# Mutating a nanobody against a Rubritalea TPM domain-containing protein

The starting design is a 115-residue nanobody (VHH) that sits against a largely helical surface of its target, a TPM domain-containing protein from Rubritalea, or possibly one domain of it.

Target sequence: MHLSAEECPHCGLVLAQLDELYAGFDRTVRRPHDAAGVLRVADRKRVTKWIARAERAFPQLYFCVATCSLSDEQNIRSYGFWLMNRGEFKDIPESASEDGCVMLLIDVNRKEVCLHVGYLLDAAMNEEESFDALTIGHPYLLESNFMHSIEVMLGGVRKYVKRLRRKARRLAK

Starting nanobody: QVQLQESGGGLVQPGGSLRLSCAASGSLSSSAAMGWYRQPPGKQREWVATINRYGTPYYADSVKGRFAISRDNAKNTVYLQMNDLKPEDTAVYYCNAFDGGQNSWGQGTQVTVSS

Here is the predicted structure of the unmutated complex.
């Protein structure tokens, strides 16, 4: 589901139901958004630096790295959908499109990961290809080596986003 | 659901070899990345090797040059060839499938390297 739709495409719940499911979660989205509390100060600085470099390369996009710790009744895809629709994103570059979000989301409890994108890239995105981009960092996630996992996965994300941007430009014509 | 079944574990002397197999059944897509992890006695589970859907292998530093991961997509099976085995390779070895951002695990197979 996109901003104009109220149903999550991954679980079928409407946003109002997701508001209840995620009521205890902070809606103020920082970059990085370390809701699970697994990033040290030095780690957060490294992520912020990576984001700044990526946003210089992709001025219409803005990048978010988010960690969470989800219960059995929650799932990473619906959380990401909820966060993108309900989140107040901080420090977004003026050049970035409101629809230009690229969010790497990590559930530290279940050791799961996904990539969420806004409308600017959504039509070009293929979910299987997005997981291909994350594959090399996944072993480090399973070992709870969160910062190294993030760094490796972000390398994959940058390459994939470059491809998505070219595809999205072709589809817009 | 994906079901993973490991086999090929056993007792072997230092310097020996074993080949582990992991057969996948159920709804595993051909796009899944497959991997091997191990849990040594009294330690946390650790990554050993991963093979992506294109057949590209990746290894932990501790096993590079000694272990080889491969896959046979026609049989939905992944293999771990373990050569020059050492006592520190003693562990329960688990197969993992990373499909759609989610993990499936096998039950594990014991590998014991002892003189």
């Amino acid at each position: 589901m996109h901003l104009s739709a109220e149903e999550c495409p991954h679980c079928g719940l409407v946003l109002a139901q997701l508001d209840e499911l995620y009521a205890g979660f902070d809606r103020t989205v920082r970059r990085p958004h370390d809701a699970a509390g697994v990033l040290r100060v030095a780690d957060r600085k490294r992520v912020t630096k990576w984001i700044a470099r990526a946003e210089r390369a992709f001025p219409q996009l803005y990048f978010c790295v988010a960690t969470c710790s989800l219960s059995d009744e929650q799932n990473i895809r619906s959380y990401g959908f909820w966060l993108m629709n309900r989140g107040e994103f901080k420090d977004i570059p003026e050049s970035a499109s409101e629809d230009g979000c690229v969010m790497l989301l990590i559930d530290v409890n279940r050791k799961e990961v996904c990539l969420h994108v806004g409308y600017l890239l959504d039509a070009a995105m293929n979910e299987e290809e997005s997981f291909d981009a994350l594959t090399i960092g996944h072993p480090y996630l399973l070992e709870s080596n969160f910062m190294h996992s993030i760094e490796v996965m972000l390398g994959g994300v940058r390459k994939y986003v470059k491809r998505l941007r070219r595809k999205a430009r072709r589809l817009a014509k | 659901q994906v079901q993973l079944q490991e086999s090929g574990g056993g007792l072997v002397q230092p310097g020996g070899s074993l080949r582990l197999s992991c057969a996948a059944s159920g709804s595993l897509s051909s796009s899944a990345a497959m991997g091997w992890y191990r849990q040594p006695p009294g330690k946390q589970r650790e990554w050993v090797a991963t093979i992506n859907r294109y057949g590209t292998p990746y290894y932990a530093d501790s096993v590079k040059g000694r272990f080889a991961i491969s896959r046979d997509n026609a049989k939905n099976t992944v293999y771990l060839q373990m050569n020059d085995l050492k006592p520190e390779d003693t562990a329960v070895y688990y197969c993992n499938a990373f499909d759609g951002g989610q993990n499936s695990w096998g039950q594990g197979t014991q590998v014991t390297v002892s003189s």

Numbering is sequential along each chain, with no antibody scheme applied. All structures and binding changes described here are computational predictions, unconfirmed by experiment.

The nanobody's CDR1 and CDR2 meet helical target residues from Glu128 to Ile136, while its framework residues Tyr37, Trp47 and Trp105 cover Pro139, Tyr140, Leu142 and Glu143. CDR3 reaches the target's His138, Arg77 and the strand from Lys111 to Val113. This design is the first lead, and every mutation is made in the nanobody.

## Round 1

Arg53Tyr and Gly100Tyr are made together. Arg53, in CDR2, forms salt bridges with the target's Glu128 and Asp132, and the backbone of Gly100, in CDR3, hydrogen-bonds to target Arg77. Applied to the current lead, the pair is predicted to disfavor binding. No reliable pose emerges. Losing a positive charge beside two carboxylates may contribute, but the mutations cannot be judged separately.

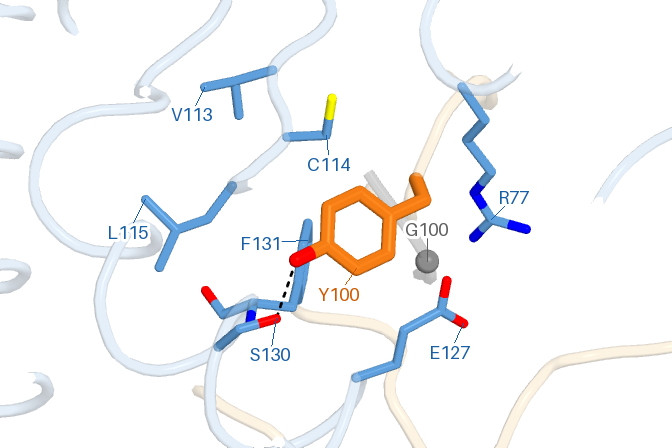
Gly100Tyr near target Arg77, Val113 and Phe131, with the old residue gray, the new one orange and the target blue. Dashes in these pictures mark polar contacts in a single prediction; the text goes by what most predictions agree on, which may be fewer bonds.

## Round 2

Phe98Gln replaces a CDR3 ring that rests against the target's Val113, Thr135 and His138. Modeled on the current lead, it appears to impair binding. The variant's placement is uncertain. A flexible, polar amide probably substitutes poorly for a ring spanning strand and helix.

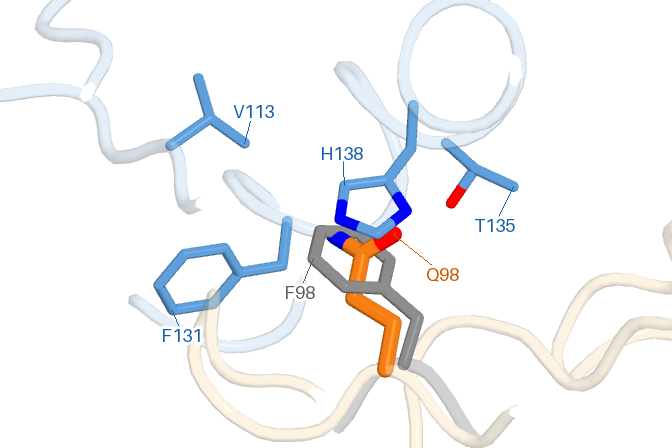
Phe98Gln among target Val113, Phe131, Thr135 and His138.

## Round 3

Tyr58Gln alters a CDR2 residue lying against target Ile136, and Gly101Leu a CDR3 residue that grazes target Glu112, Val113 and Phe131. For this pair, the model expects binding to fall. Without a dependable pose, lost aromatic packing at 58 and crowding at 101 both remain possible causes.

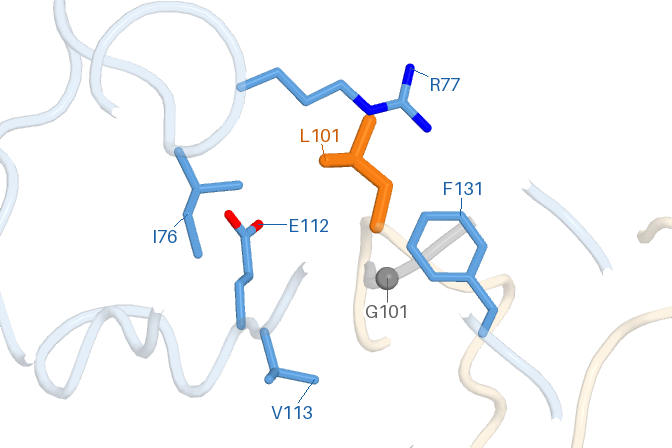
Gly101Leu near target Arg77, Glu112, Val113 and Phe131.

## Round 4

Tyr54Pro changes a CDR2 residue in marginal contact with target Asp132. If the binder takes on this mutation, its predicted engagement is preserved, and the lead stays as it is. Pro54 packs against Asp132 and the nanobody's Asn52 against Thr135, while Arg53 trades its Glu128 salt bridge for packing. These changes may cancel.

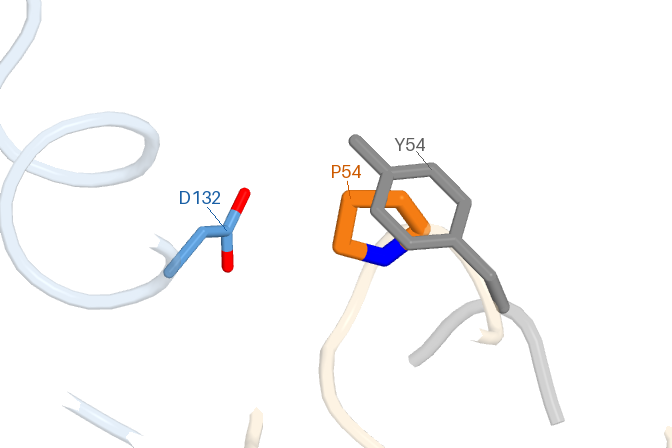
Tyr54Pro beside target Asp132.

## Round 5

Asn103Tyr removes a CDR3 amide that hydrogen-bonds to the target's His138 and Lys111 backbone. Applied to the current lead, it strongly disfavors predicted binding. The model cannot place the variant with confidence. A bulky phenol is unlikely to reproduce the short polar link between strand and helix.

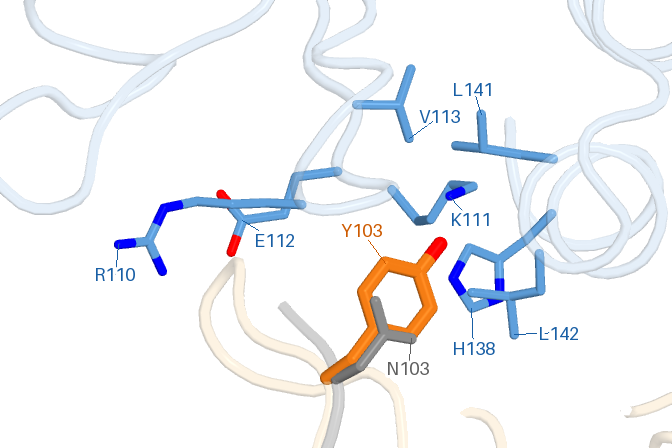
Asn103Tyr overlaid on the earlier design's pose, near target Lys111, His138 and Leu142.

## Round 6

Asn96Ile changes a CDR3 residue that only brushes target His138 and Leu142. In the model, it appears to leave binding unaffected, and it is not carried forward. The pose shifts, and Ile96 makes no persistent target contact, suggesting that this position contributes little directly.

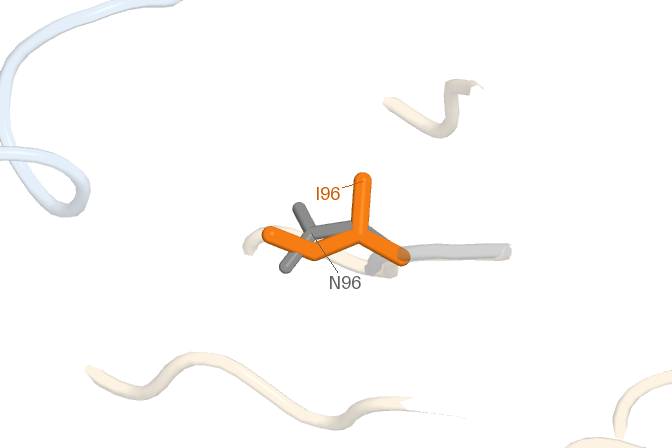
Asn96Ile with the old binder overlaid on the new pose and no target residue close enough to draw.

## Round 7

Tyr58Arg replaces the CDR2 ring that leans on target Ile136. For this mutation, the model expects binding to rise, and the variant becomes the current lead. Arg58 keeps the packing and adds a hydrogen bond to the Ile136 backbone, although the nanobody's Ser31 loses its hydrogen bond to Glu128. Arginine probably suits the site because its long aliphatic stem can pack while its tip donates hydrogen bonds.

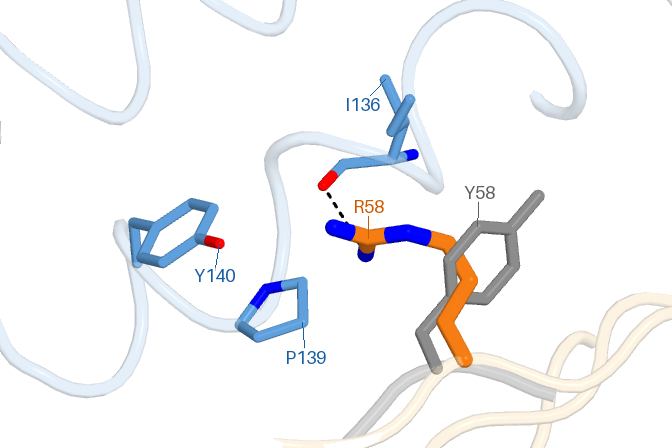
Tyr58Arg near target Ile136, Pro139 and Tyr140.

## Round 8

Ser31Gln lengthens a CDR1 side chain that now simply rests against target Glu128. If the binder takes it on, its predicted engagement is severely impaired. No trustworthy pose results, and the modest contact made by serine does not explain so large a loss.

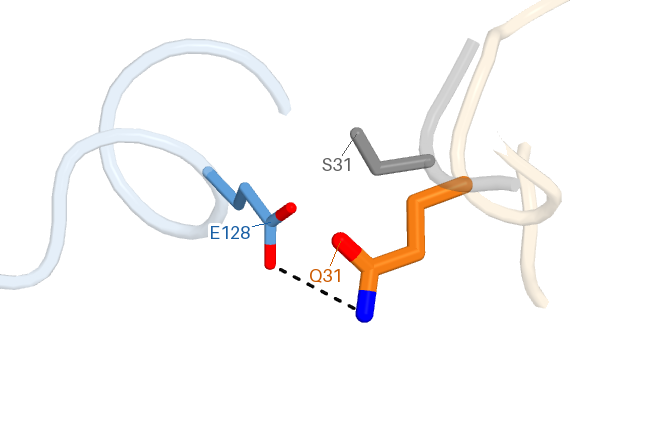
Ser31Gln beside target Glu128.

## Round 9

Thr50Val swaps a hydroxyl for a methyl group at a CDR2 position that lightly touches target Pro139. Applied to the current lead, it is computed to disfavor binding. Val50 does pack against Pro139, so the contacts do not account for the decline. The hydroxyl may help support the nanobody's local structure.

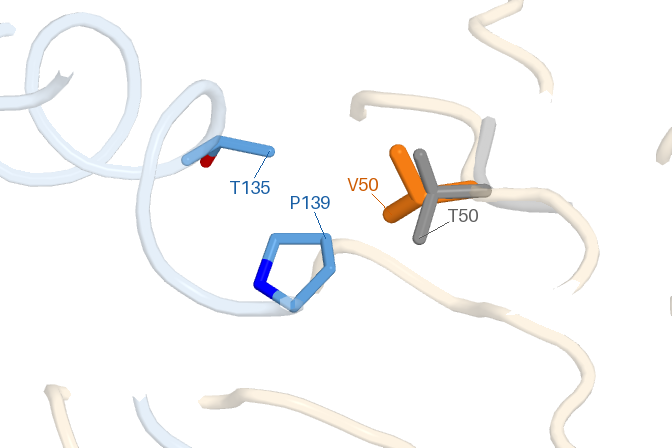
Thr50Val near target Thr135 and Pro139.

## Round 10

Gly101Arg adds a long side chain where, in the current lead, the CDR3 backbone hydrogen-bonds to the backbone of target Val113. When modeled, it appears to impair binding greatly. The pose is unresolved. Such close approach to the strand may require glycine's small size or backbone flexibility, which would also fit the result with leucine in round 3.

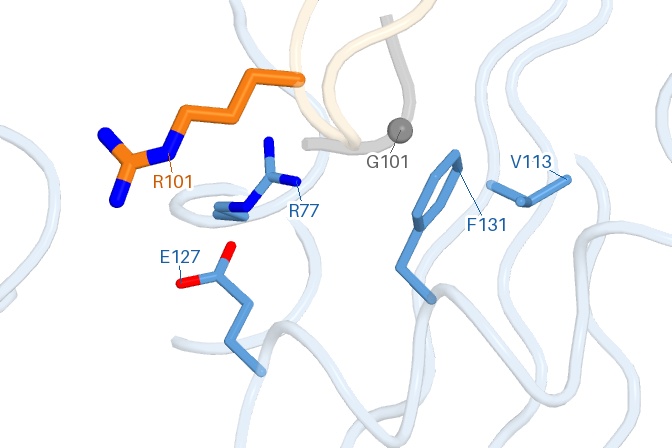
Gly101Arg near target Arg77, Val113, Glu127 and Phe131.

## Round 11

Asn103Glu puts an acid in place of the CDR3 amide that links the target's Lys111 backbone and His138. For this mutation, the model expects binding to fall sharply. It finds no convincing arrangement. Glutamate is longer and cannot normally donate a hydrogen bond to a backbone carbonyl; together with the tyrosine result, this suggests that both asparagine's size and its amide matter.

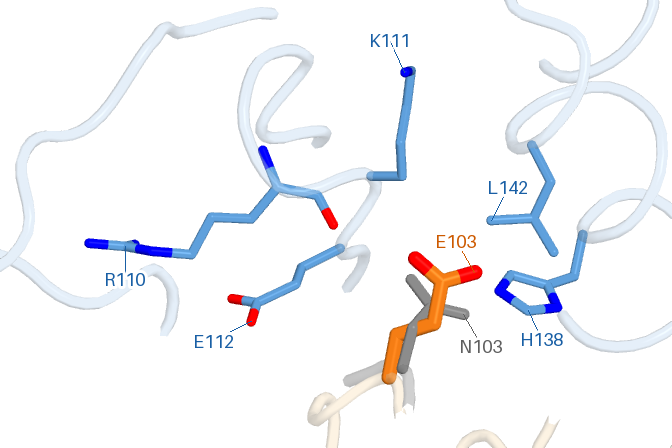
Asn103Glu overlaid on the earlier design's pose, near target Arg110, Lys111 and His138.

## Round 12

Ser31Ile and Gly100Arg are combined. Ser31 lies against target Glu128, and the Gly100 backbone hydrogen-bonds to target Arg77. If the binder takes on both, its predicted engagement is greatly enhanced, and the pair enters the current lead.

Ile31 has no lasting target contact, whereas Arg100 keeps the backbone bond and packs against Phe131. The nanobody's Ala32 also gains contact with Phe131, and its Phe98 with Leu134. Fuller coverage of this hydrophobic patch is a plausible cause, though neither mutation can be credited alone.

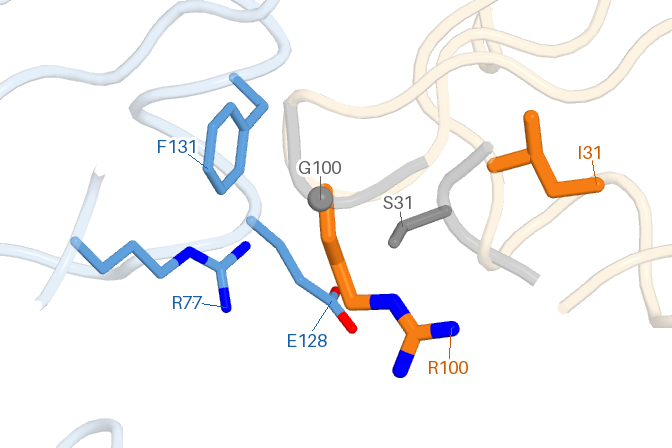
Gly100Arg and Ser31Ile near target Arg77, Glu128 and Phe131.

## Round 13

Thr50Pro and Arg53Pro both alter CDR2, where Thr50 grazes target Pro139 and Arg53 forms a salt bridge with target Asp132. Applied to the current lead, they heavily disfavor binding in the model.

Pro50 packs against Pro139, but Pro53 scarcely reaches Asp132. The nanobody's Ile31 gains packing with Glu128 and its Trp47 a hydrogen bond to Glu143, while Ala32 leaves Phe131 and Phe98 leaves Leu134 and Thr135. The missing salt bridge, the reduced packing and backbone constraints from either proline could all contribute.

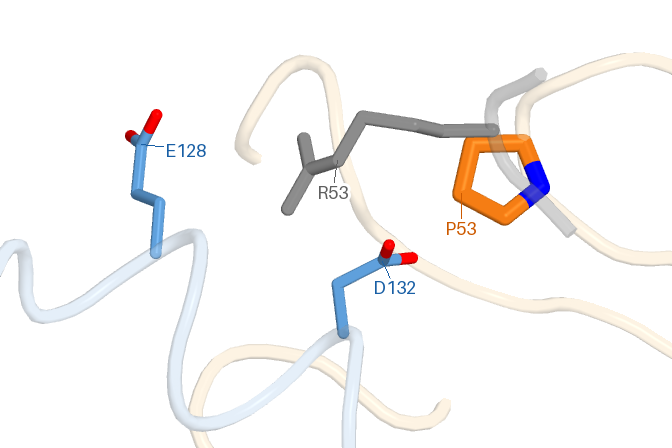
Arg53Pro near target Glu128 and Asp132.

## Round 14

Arg53Asp reverses the charge of the CDR2 residue paired with target Asp132. Modeled alone, it appears to impair binding severely. No credible pose is obtained. An acid here would probably be repelled by Asp132 and Glu128, and every variant lacking Arg53 has fared worse, consistent with a need for positive charge.

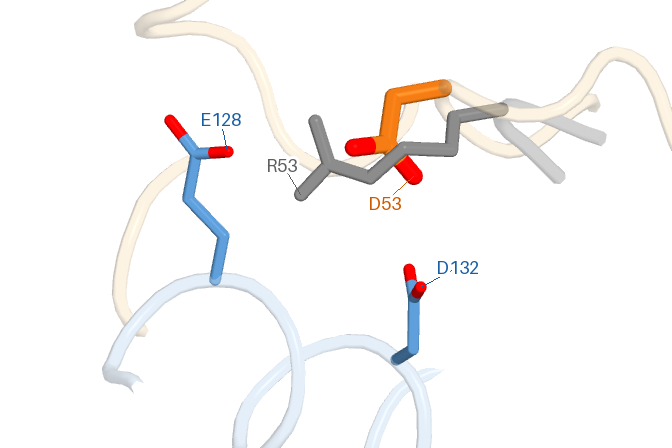
Arg53Asp near target Glu128 and Asp132.

## Round 15

Ala32Arg enlarges a CDR1 residue that sits against target Phe131. For this mutation, the model expects binding to fall. Arg32 keeps that contact, packs against Glu128 and forms salt bridges with Glu128 and Asp132, but the nanobody's Phe98 loses Leu134. The new ion pairs may not repay the cost of desolvating and accommodating a large charged group.

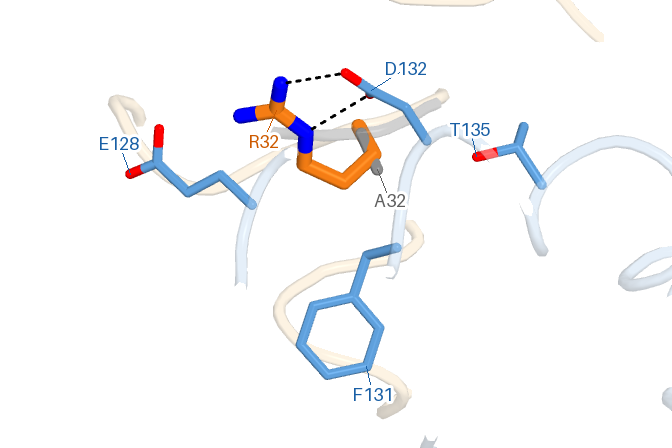
Ala32Arg among target Glu128, Phe131, Asp132 and Thr135.

## Round 16

Ser29Thr adds a methyl group to a CDR1 residue with no stable target contact. If the binder takes it on, its predicted engagement is enhanced, and the variant becomes the current lead. Thr29 likewise stays clear of the target, and the nanobody's Arg100 loses its backbone bond to Arg77. The contacts do not explain the gain, which might reflect a change in loop shape.

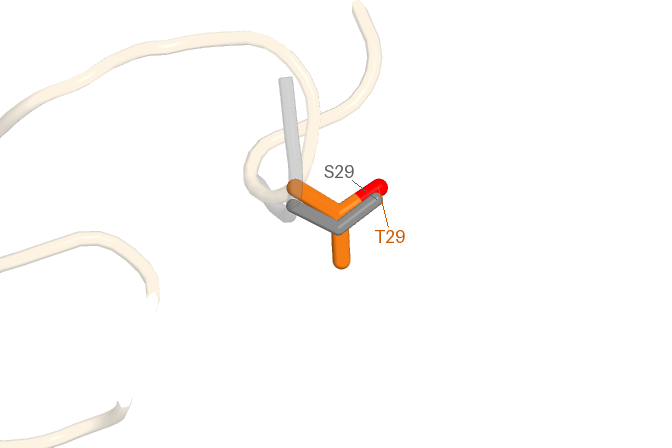
Ser29Thr, with no target residue near enough to draw.

## Round 17

Gly101Lys replaces the CDR3 glycine whose backbone pairs with that of target Val113. Applied to the current lead, it is predicted to disfavor binding strongly.

Lys101 holds no steady contact with the target. The nanobody's Phe98 loses Val113, and its Arg58 loses hydrogen bonds to Tyr140 and the Ile136 backbone, although Arg53 regains a salt bridge with Glu128 and Arg100 meets Glu127. As with arginine, a side chain at 101 seems incompatible with close strand pairing.

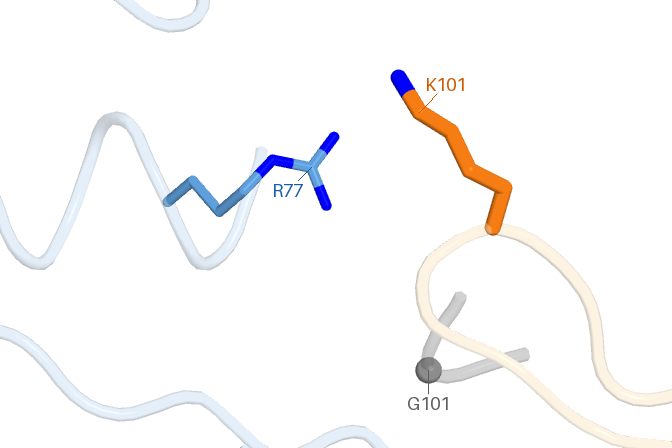
Gly101Lys near target Arg77, with the old binder overlaid on the new pose.

## The final design and what the target favors

The best design is the lead from round 16, which carries Ser29Thr, Ser31Ile, Tyr58Arg and Gly100Arg. It is predicted to bind far better than the starting nanobody, and its interface is modeled with confidence.

Final nanobody: QVQLQESGGGLVQPGGSLRLSCAASGSLTSIAAMGWYRQPPGKQREWVATINRYGTPRYADSVKGRFAISRDNAKNTVYLQMNDLKPEDTAVYYCNAFDRGQNSWGQGTQVTVSS

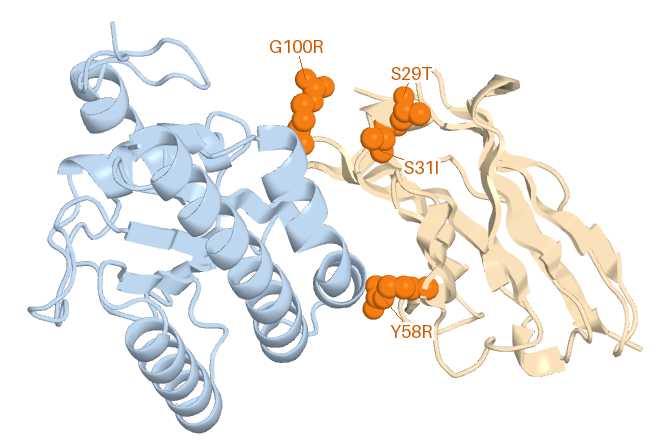
The final complex, with the target pale blue, the nanobody pale orange and the side chains that differ from the start as orange spheres.

Along the target's strand, the predictions favor glycine at nanobody position 101, paired with the Val113 backbone, and asparagine at 103, bonded to His138 and the Arg110 and Lys111 backbones. Position 98 appears to need a hydrophobic ring against Val113, Thr135 and His138. Along the helical surface, they favor arginine at 53 opposite Asp132, arginine at 58 against Ile136 and Tyr140, and a small alanine at 32 against Phe131. Arg100 also covers Phe131, but its benefit is seen only together with Ile31, while Thr29 seems to help indirectly. The framework aromatics Tyr37, Trp47 and Trp105 cover the target from Pro139 to Glu143 and remain untested.

Nanobody positions 54 and 96 tolerate the substitutions tried. The predictions argue against larger residues at 101, a ring or acid at 103, an acid at 53 and glutamine at 31 or 98. They also disfavor valine at 50 and arginine at 32, where added contacts come with weaker predicted binding.